The target was human SH3 domain-binding glutamic acid-rich-like protein 3.

Target sequence: SGLRVYSTSVTGSREIKSQQSEVTRILDGKRIQYQLVDISQDNALRDEMRALAGNPKATPPQIVNGDQYCGDYELFVEAVEQNTLQEFLKLA

Starting binder: QELSPEGRELLREAERLDAEYRAAMRSQRERRRAFFRRLDQIEDDELADRLAEKYEPQFNAERDSLLELQARINRMREAAQ

Predicted structure:
Amino acid sequence: SGLRVYSTSVTGSREIKSQQSEVTRILDGKRIQYQLVDISQDNALRDEMRALAGNPKATPPQIVNGDQYCGDYELFVEAVEQNTLQEFLKLA
Amino acid sequence: QELSPEGRELLREAERLDAEYRAAMRSQRERRRAFFRRLDQIEDDELADRLAEKYEPQFNAERDSLLELQARINRMREAAQ
Repeated sequence: SGLRVYSTSVTGSREIKSQQSEVTRILDGKRIQYQLVDISQDNALRDEMRALAGNPKATPPQIVNGDQYCGDYELFVEAVEQNTLQEFLKLA
Repeated sequence: QELSPEGRELLREAERLDAEYRAAMRSQRERRRAFFRRLDQIEDDELADRLAEKYEPQFNAERDSLLELQARINRMREAAQ
């Protein structure tokens, strides 16, 4: 399996919490399976997320499929909005 | 490529509804973002949590309603063919 959602269980930002929650709520509602990766568990996970995103300042949520970067929250909701979520998630 | 007169009318209506859908979805996204960004400025954590709990379901319900409209628009496009 390749689909992962990088998140943090430790954040002071309600905006980040809301964004993470909306991503998982939509994926759950569409019955799309994914692994939730909590970057608060290990700095290596944060570094991994940022490397995949190609952005040293990237914050959760970030969505990847295997080694392919899908996007951040804004790109995710745009894909939902455009009915292109399957392509965005690279589920072919 | 050639649609019946009924198919053309249905497609025209679907595209009109799609424009309304896109505007409403953009508005919903902007209001949600502004709301949670404002909550991050509130010093009273209990109040901010209560406001999030009260209004997040409303944003979710609005988005779900718009996604159902999107599904309807897609059905209209399919039926037009």

Every structure, and every verdict on whether a swap strengthened, weakened or maintained binding, was computed rather than measured.

The first mutant changed the binder from M to F at position 25 and R to Q at position 38. M25 had rested against target E81, while R38 had no lasting contact. Predicted affinity was higher, and this became the template for further swaps. F25 reached target V80 as well as E81, and Q38 stayed free, so the ring's extra nonpolar contact probably helped.

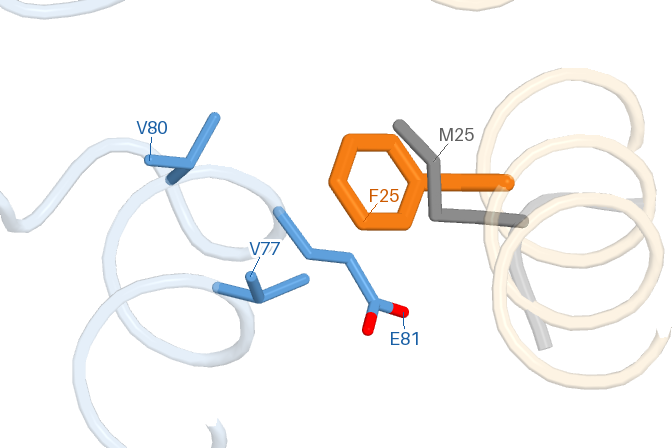
M to F at position 25, with the old side chain gray, the new one orange, and target V77, V80 and E81 blue. Throughout, dashed lines are the polar contacts of just the one model drawn; the text goes by what most predictions agree on, which may be fewer bonds.

Next came F to K at position 25, L to W at 39, D to E at 45 and A to W at 48. F25 had touched target V80 and E81, and the others target R14. The set was predicted to be severely damaging and was dropped. No reliable pose emerged, so crowding of R14 by two tryptophans was only a guess.

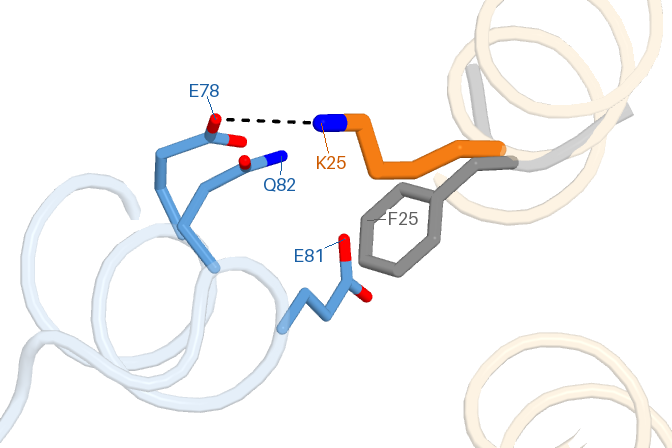
F to K at position 25 near target E78, E81 and Q82, with the old binder overlaid on the new pose.

The third mutant combined Y to F at position 21, R to K at 32, E to N at 56 and N to L at 60. On the target, Y21 had hydrogen-bonded to the E81 backbone, R32 had engaged S18 and E22, E56 had grazed S18 and S21, and N60 had touched R25. Predicted affinity was lower, and the template stayed. F21 lost the hydrogen bond and K32 kept its salt bridge with less packing, but no single cause stood out.

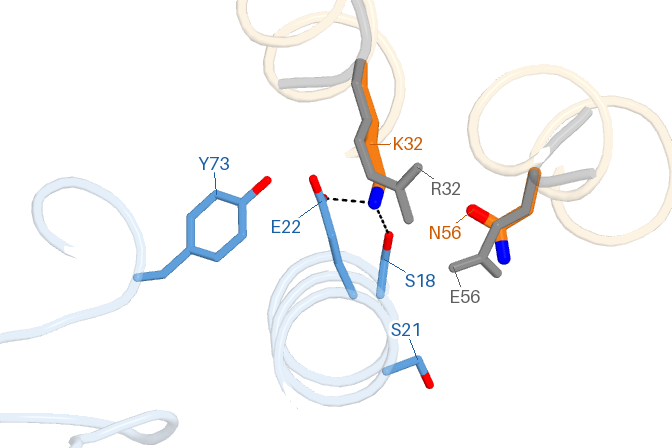
R to K at position 32 and E to N at 56, with target S18, S21, E22 and Y73.

F to H at position 36 came with Q to K at 41, R to F at 63 and Q to K at 70. F36 had covered target R14, E15 and S18, Q41 was free, R63 had paired with target E22, and Q70 had engaged target V80, E81 and N83. The model rated this mutant less likely to bind, and it was discarded. H36 hydrogen-bonded to S18 and F63 met target I26 and V80, but K70 lost glutamine's bonds to the target backbone, a plausible cost.

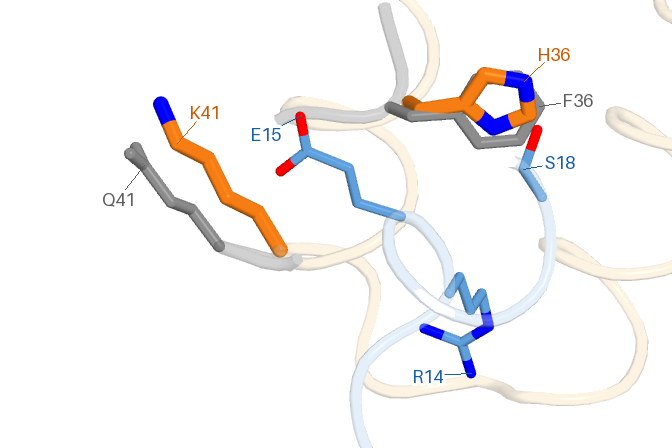
F to H at position 36 and Q to K at 41, with target R14, E15 and S18.

Y to K at position 21 and D to Y at 64 replaced residues bonded to the target's E81 backbone and R25, respectively. Predicted affinity was far lower, so neither was kept. K21 retained the backbone bond, Y64 found no stable partner, and binder F25 lost target V80. Removing the ring at 21, adding bulk at 64, or both may have unsettled the fit.

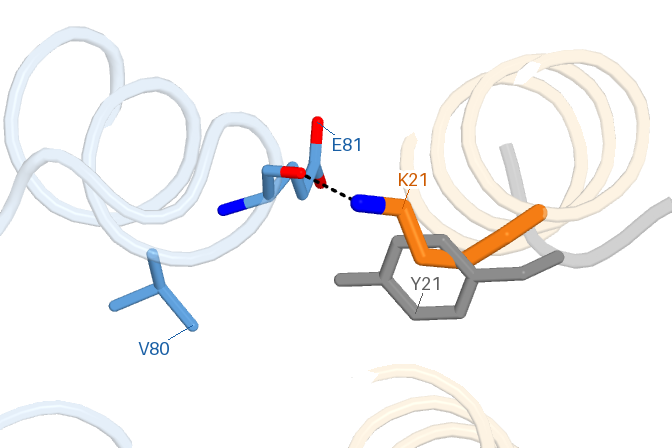
Y to K at position 21, with target V80 and E81.

The sixth mutant carried R to Y at position 22 and R to L at 33. R22 had only brushed target E81 and Q82, and R33 target E15 and E74. The pair was predicted to be tolerated, leaving the template unchanged. Y22 leaned on E81 and L33 stayed marginal, suggesting neither charge was essential.

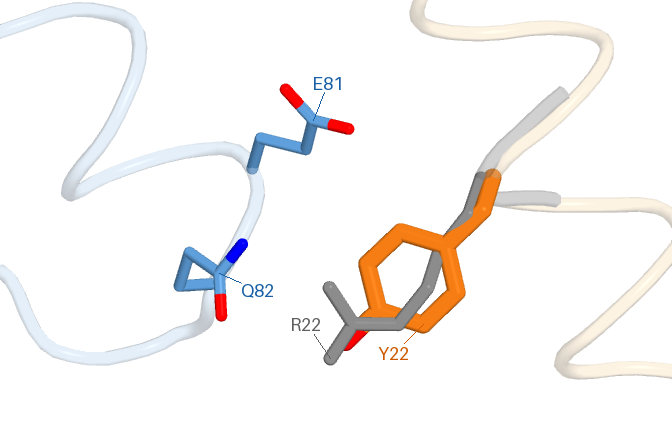
R to Y at position 22, with target E81 and Q82.

R to H at position 22 accompanied N to Y at 60. R22 had skimmed target E81 and Q82, and N60 had touched target R25. Predicted affinity held level, and the template stayed. H22 hydrogen-bonded to E81 and Y60 spread across target E22 and R25, but these added contacts brought no evident gain.

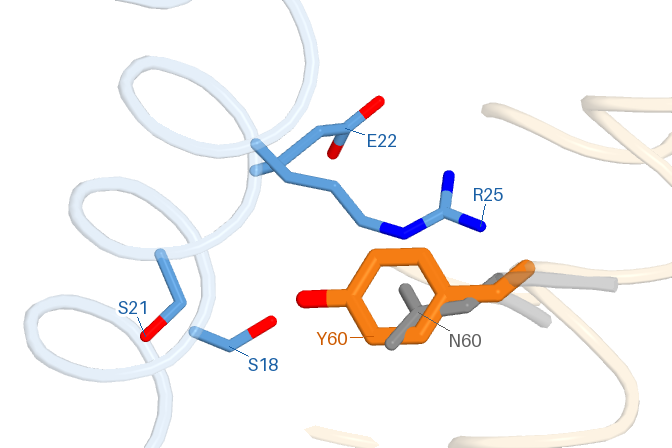
N to Y at position 60, with target S18, S21, E22 and R25.

The eighth mutant had N to D at position 60 and R to L at 63. N60 had lain against target R25, and R63 had formed a salt bridge with target E22. The pair was predicted to be advantageous and entered the template. D60 added a salt bridge to R25, while L63 settled against target I26. Charge pairing, nonpolar contact or both could have been responsible.

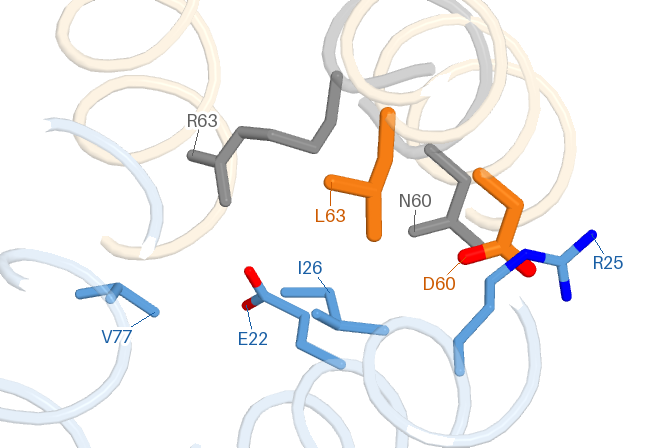
R to L at position 63 and N to D at 60, with target E22, R25, I26 and V77.

Then came A to F at position 52, E to Q at 56, D to L at 60 and L to F at 69. A52 and L69 had been free, E56 had grazed target S21, and D60 had paired with target R25. Predicted affinity was slightly lower, and the set was dropped. On the target, F52 reached R14, K17 and S18, Q56 met S18, and L60 covered S21, E22 and R25. The added packing perhaps fell short of replacing lost polar bonds.

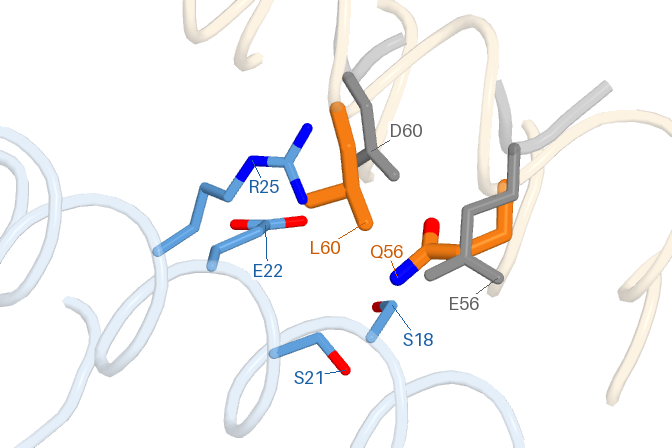
D to L at position 60 and E to Q at 56, with target S18, S21, E22 and R25.

Another mutant joined Y to F at position 21, F to H at 36, A to F at 52 and D to L at 60. On the target, Y21 had contacted V80 and E81, F36 had covered R14, E15 and S18, and D60 had paired with R25; A52 was free. Modelled binding was similar, so the template remained. H36 bonded to S18 and F52 met R14, possibly offsetting the hydrogen bond lost at 21 and the salt bridge lost at 60.

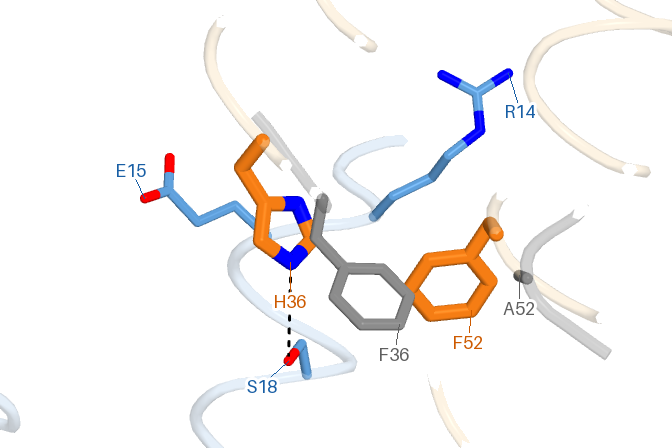
F to H at position 36 and A to F at 52, with target R14, E15 and S18.

Y to F at position 21 and R to K at 32 were then tried as a pair. Y21 had bonded to the target's V80 backbone, and R32 to target S18 and E22. They were predicted to be tolerated but were not adopted. F21 still touched target E81 and K32 still paired with E22, so the ring and charge apparently sufficed.

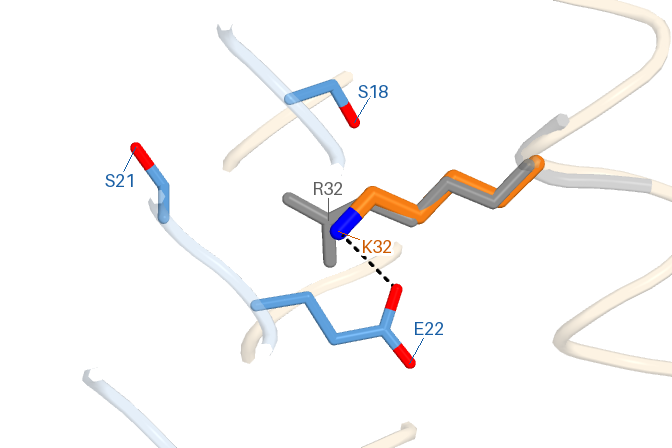
R to K at position 32, with target S18, S21 and E22.

The twelfth mutant made R to Y at position 26 and N to T at 74. R26 had formed a salt bridge with target E81, and N74 a hydrogen bond with target N83. Predicted affinity hardly moved, and the template stood. Both replacements only skimmed those partners, suggesting the bonds were dispensable.

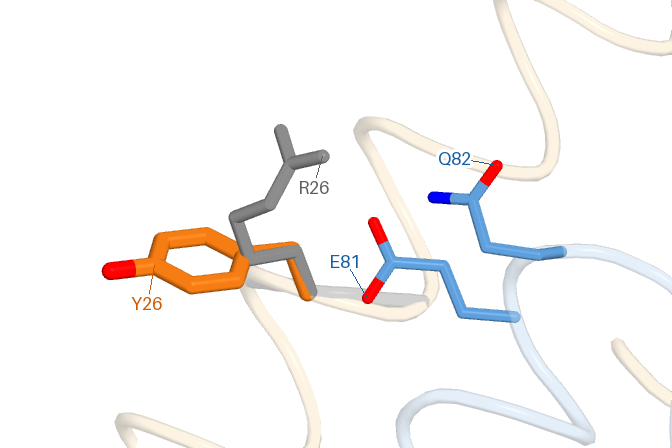
R to Y at position 26, with target E81 and Q82.

F to Y at position 36 was paired with D to S at 40. F36 had covered target R14, E15 and S18, while D40 had hydrogen-bonded to target S13 and the backbone of R14 and E15. The model found this mutant about as likely to bind, and it was not kept. Y36 preserved the packing and S40 disengaged. Relief of repulsion between D40 and E15 may have balanced the lost bonds.

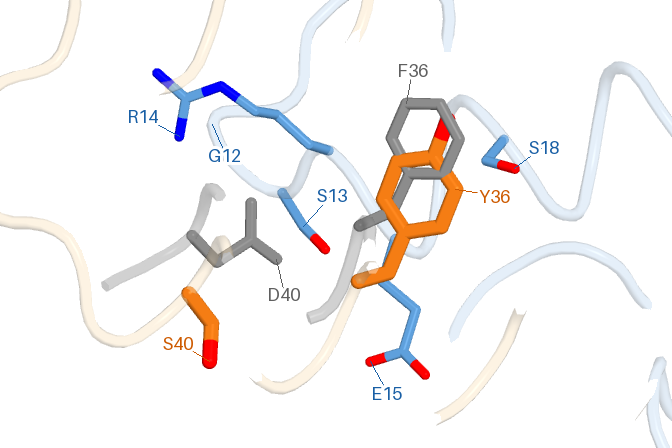
F to Y at position 36 and D to S at 40, with target S13, R14, E15 and S18.

Next were F to V at position 25 and R to K at 37. F25 had spanned target V77, V80 and E81, and R37 had paired with target E15. The swaps were predicted to be tolerated, without displacing the template. V25 touched only E81, and K37 met E15 without a salt bridge. The contacts did not explain why these losses cost so little.

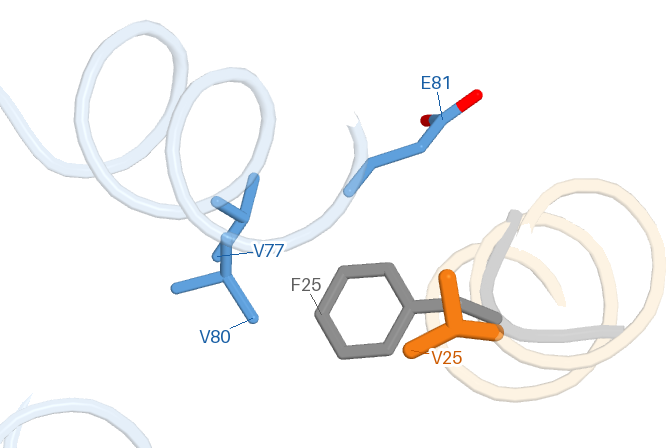
F to V at position 25, with target V77, V80 and E81.

L to I at position 10 joined F to H at 36, A to F at 52 and D to L at 60. L10 and A52 had been free, F36 had covered target R14, E15 and S18, and D60 had paired with target R25. Predicted affinity was essentially unchanged, as was the template. I10 stayed free, H36 touched R14 and E15, F52 met R14 and S18, and L60 lay against R25, apparently an even trade of charge pairing for packing.

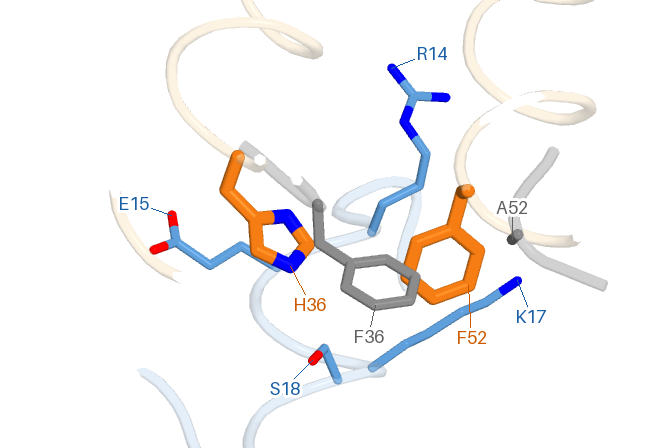
F to H at position 36 and A to F at 52, with target R14, E15, K17 and S18.

Q to Y at position 28 was likewise combined with F to H at 36, A to F at 52 and D to L at 60. Q28 had lacked a steady partner, and the others started from the contacts just described. Predicted affinity was slightly higher, and all four entered the template. On the target, Y28 hydrogen-bonded to E22 and H36 to S18, while F52 met R14 and L60 met R25. Since the other three swaps had twice appeared in neutral mutants, Y28 was the likeliest contributor.

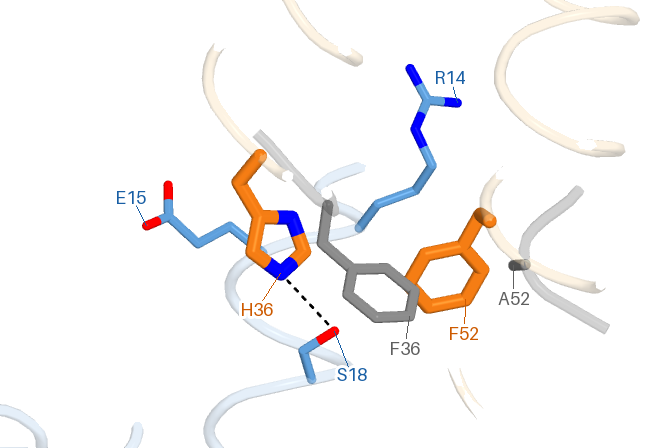
F to H at position 36 and A to F at 52, beside target R14, E15 and S18.

D to E at position 45 and D to V at 64 altered the salt-bridge partners of target R14 and R25, respectively. The pair was predicted to be tolerated and was not carried forward. E45 kept its bridge and V64 rested against R25, so a charge at 64 seemed optional.

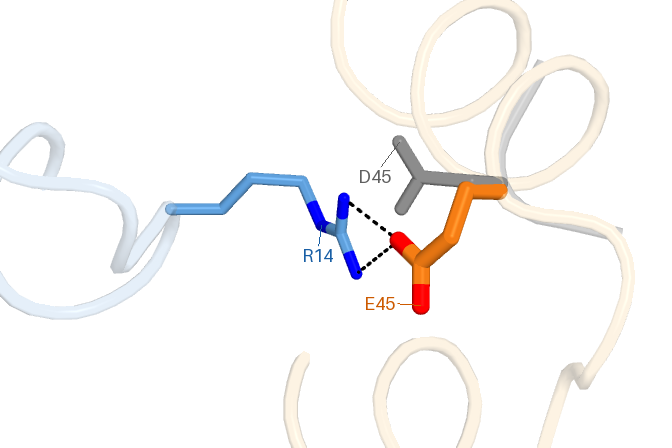
D to E at position 45, with target R14.

The best design was the sixteenth mutant, with a confidently modelled interface and far higher predicted affinity than the start. It carried F25, Y28, H36, Q38, F52, L60 and L63.

Final binder: QELSPEGRELLREAERLDAEYRAAFRSYRERRRAFHRQLDQIEDDELADRLFEKYEPQFLAELDSLLELQARINRMREAAQ

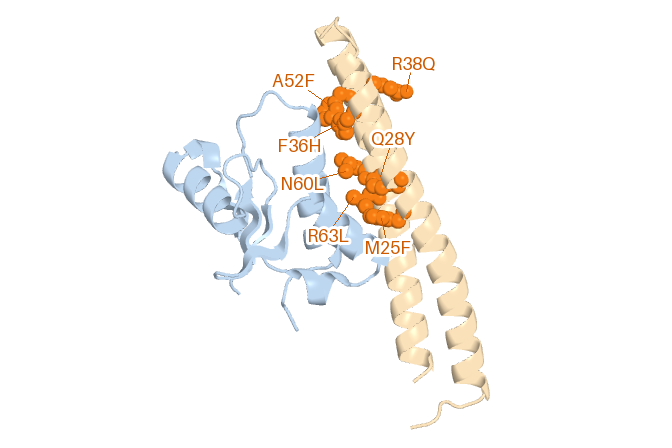
The final complex, with the target pale blue, the binder pale orange and side chains that differ from the start as orange spheres.

Overall, the predictions favored nonpolar contacts surrounded by complementary charges. On the binder's first helix, that meant a ring at 21 and a nonpolar residue at 25 near target V80 and E81, positive residues at 29 and 32 facing target glutamates, and possibly tyrosine at 28 for target E22. Position 36 accepted several rings. On the second helix, the favored design had acids at 45 and 49 for target R14, aspartate or leucine at 60 against target R25, leucine at 63 against target I26, and glutamine at 70 bonding to the target backbone. Positions 29 and 49 were never varied, so their roles rested on contacts alone. The predictions most disfavored lysine at 21 with tyrosine at 64, and the set containing lysine at 25 and tryptophans at 39 and 48, although none of those swaps was tested alone.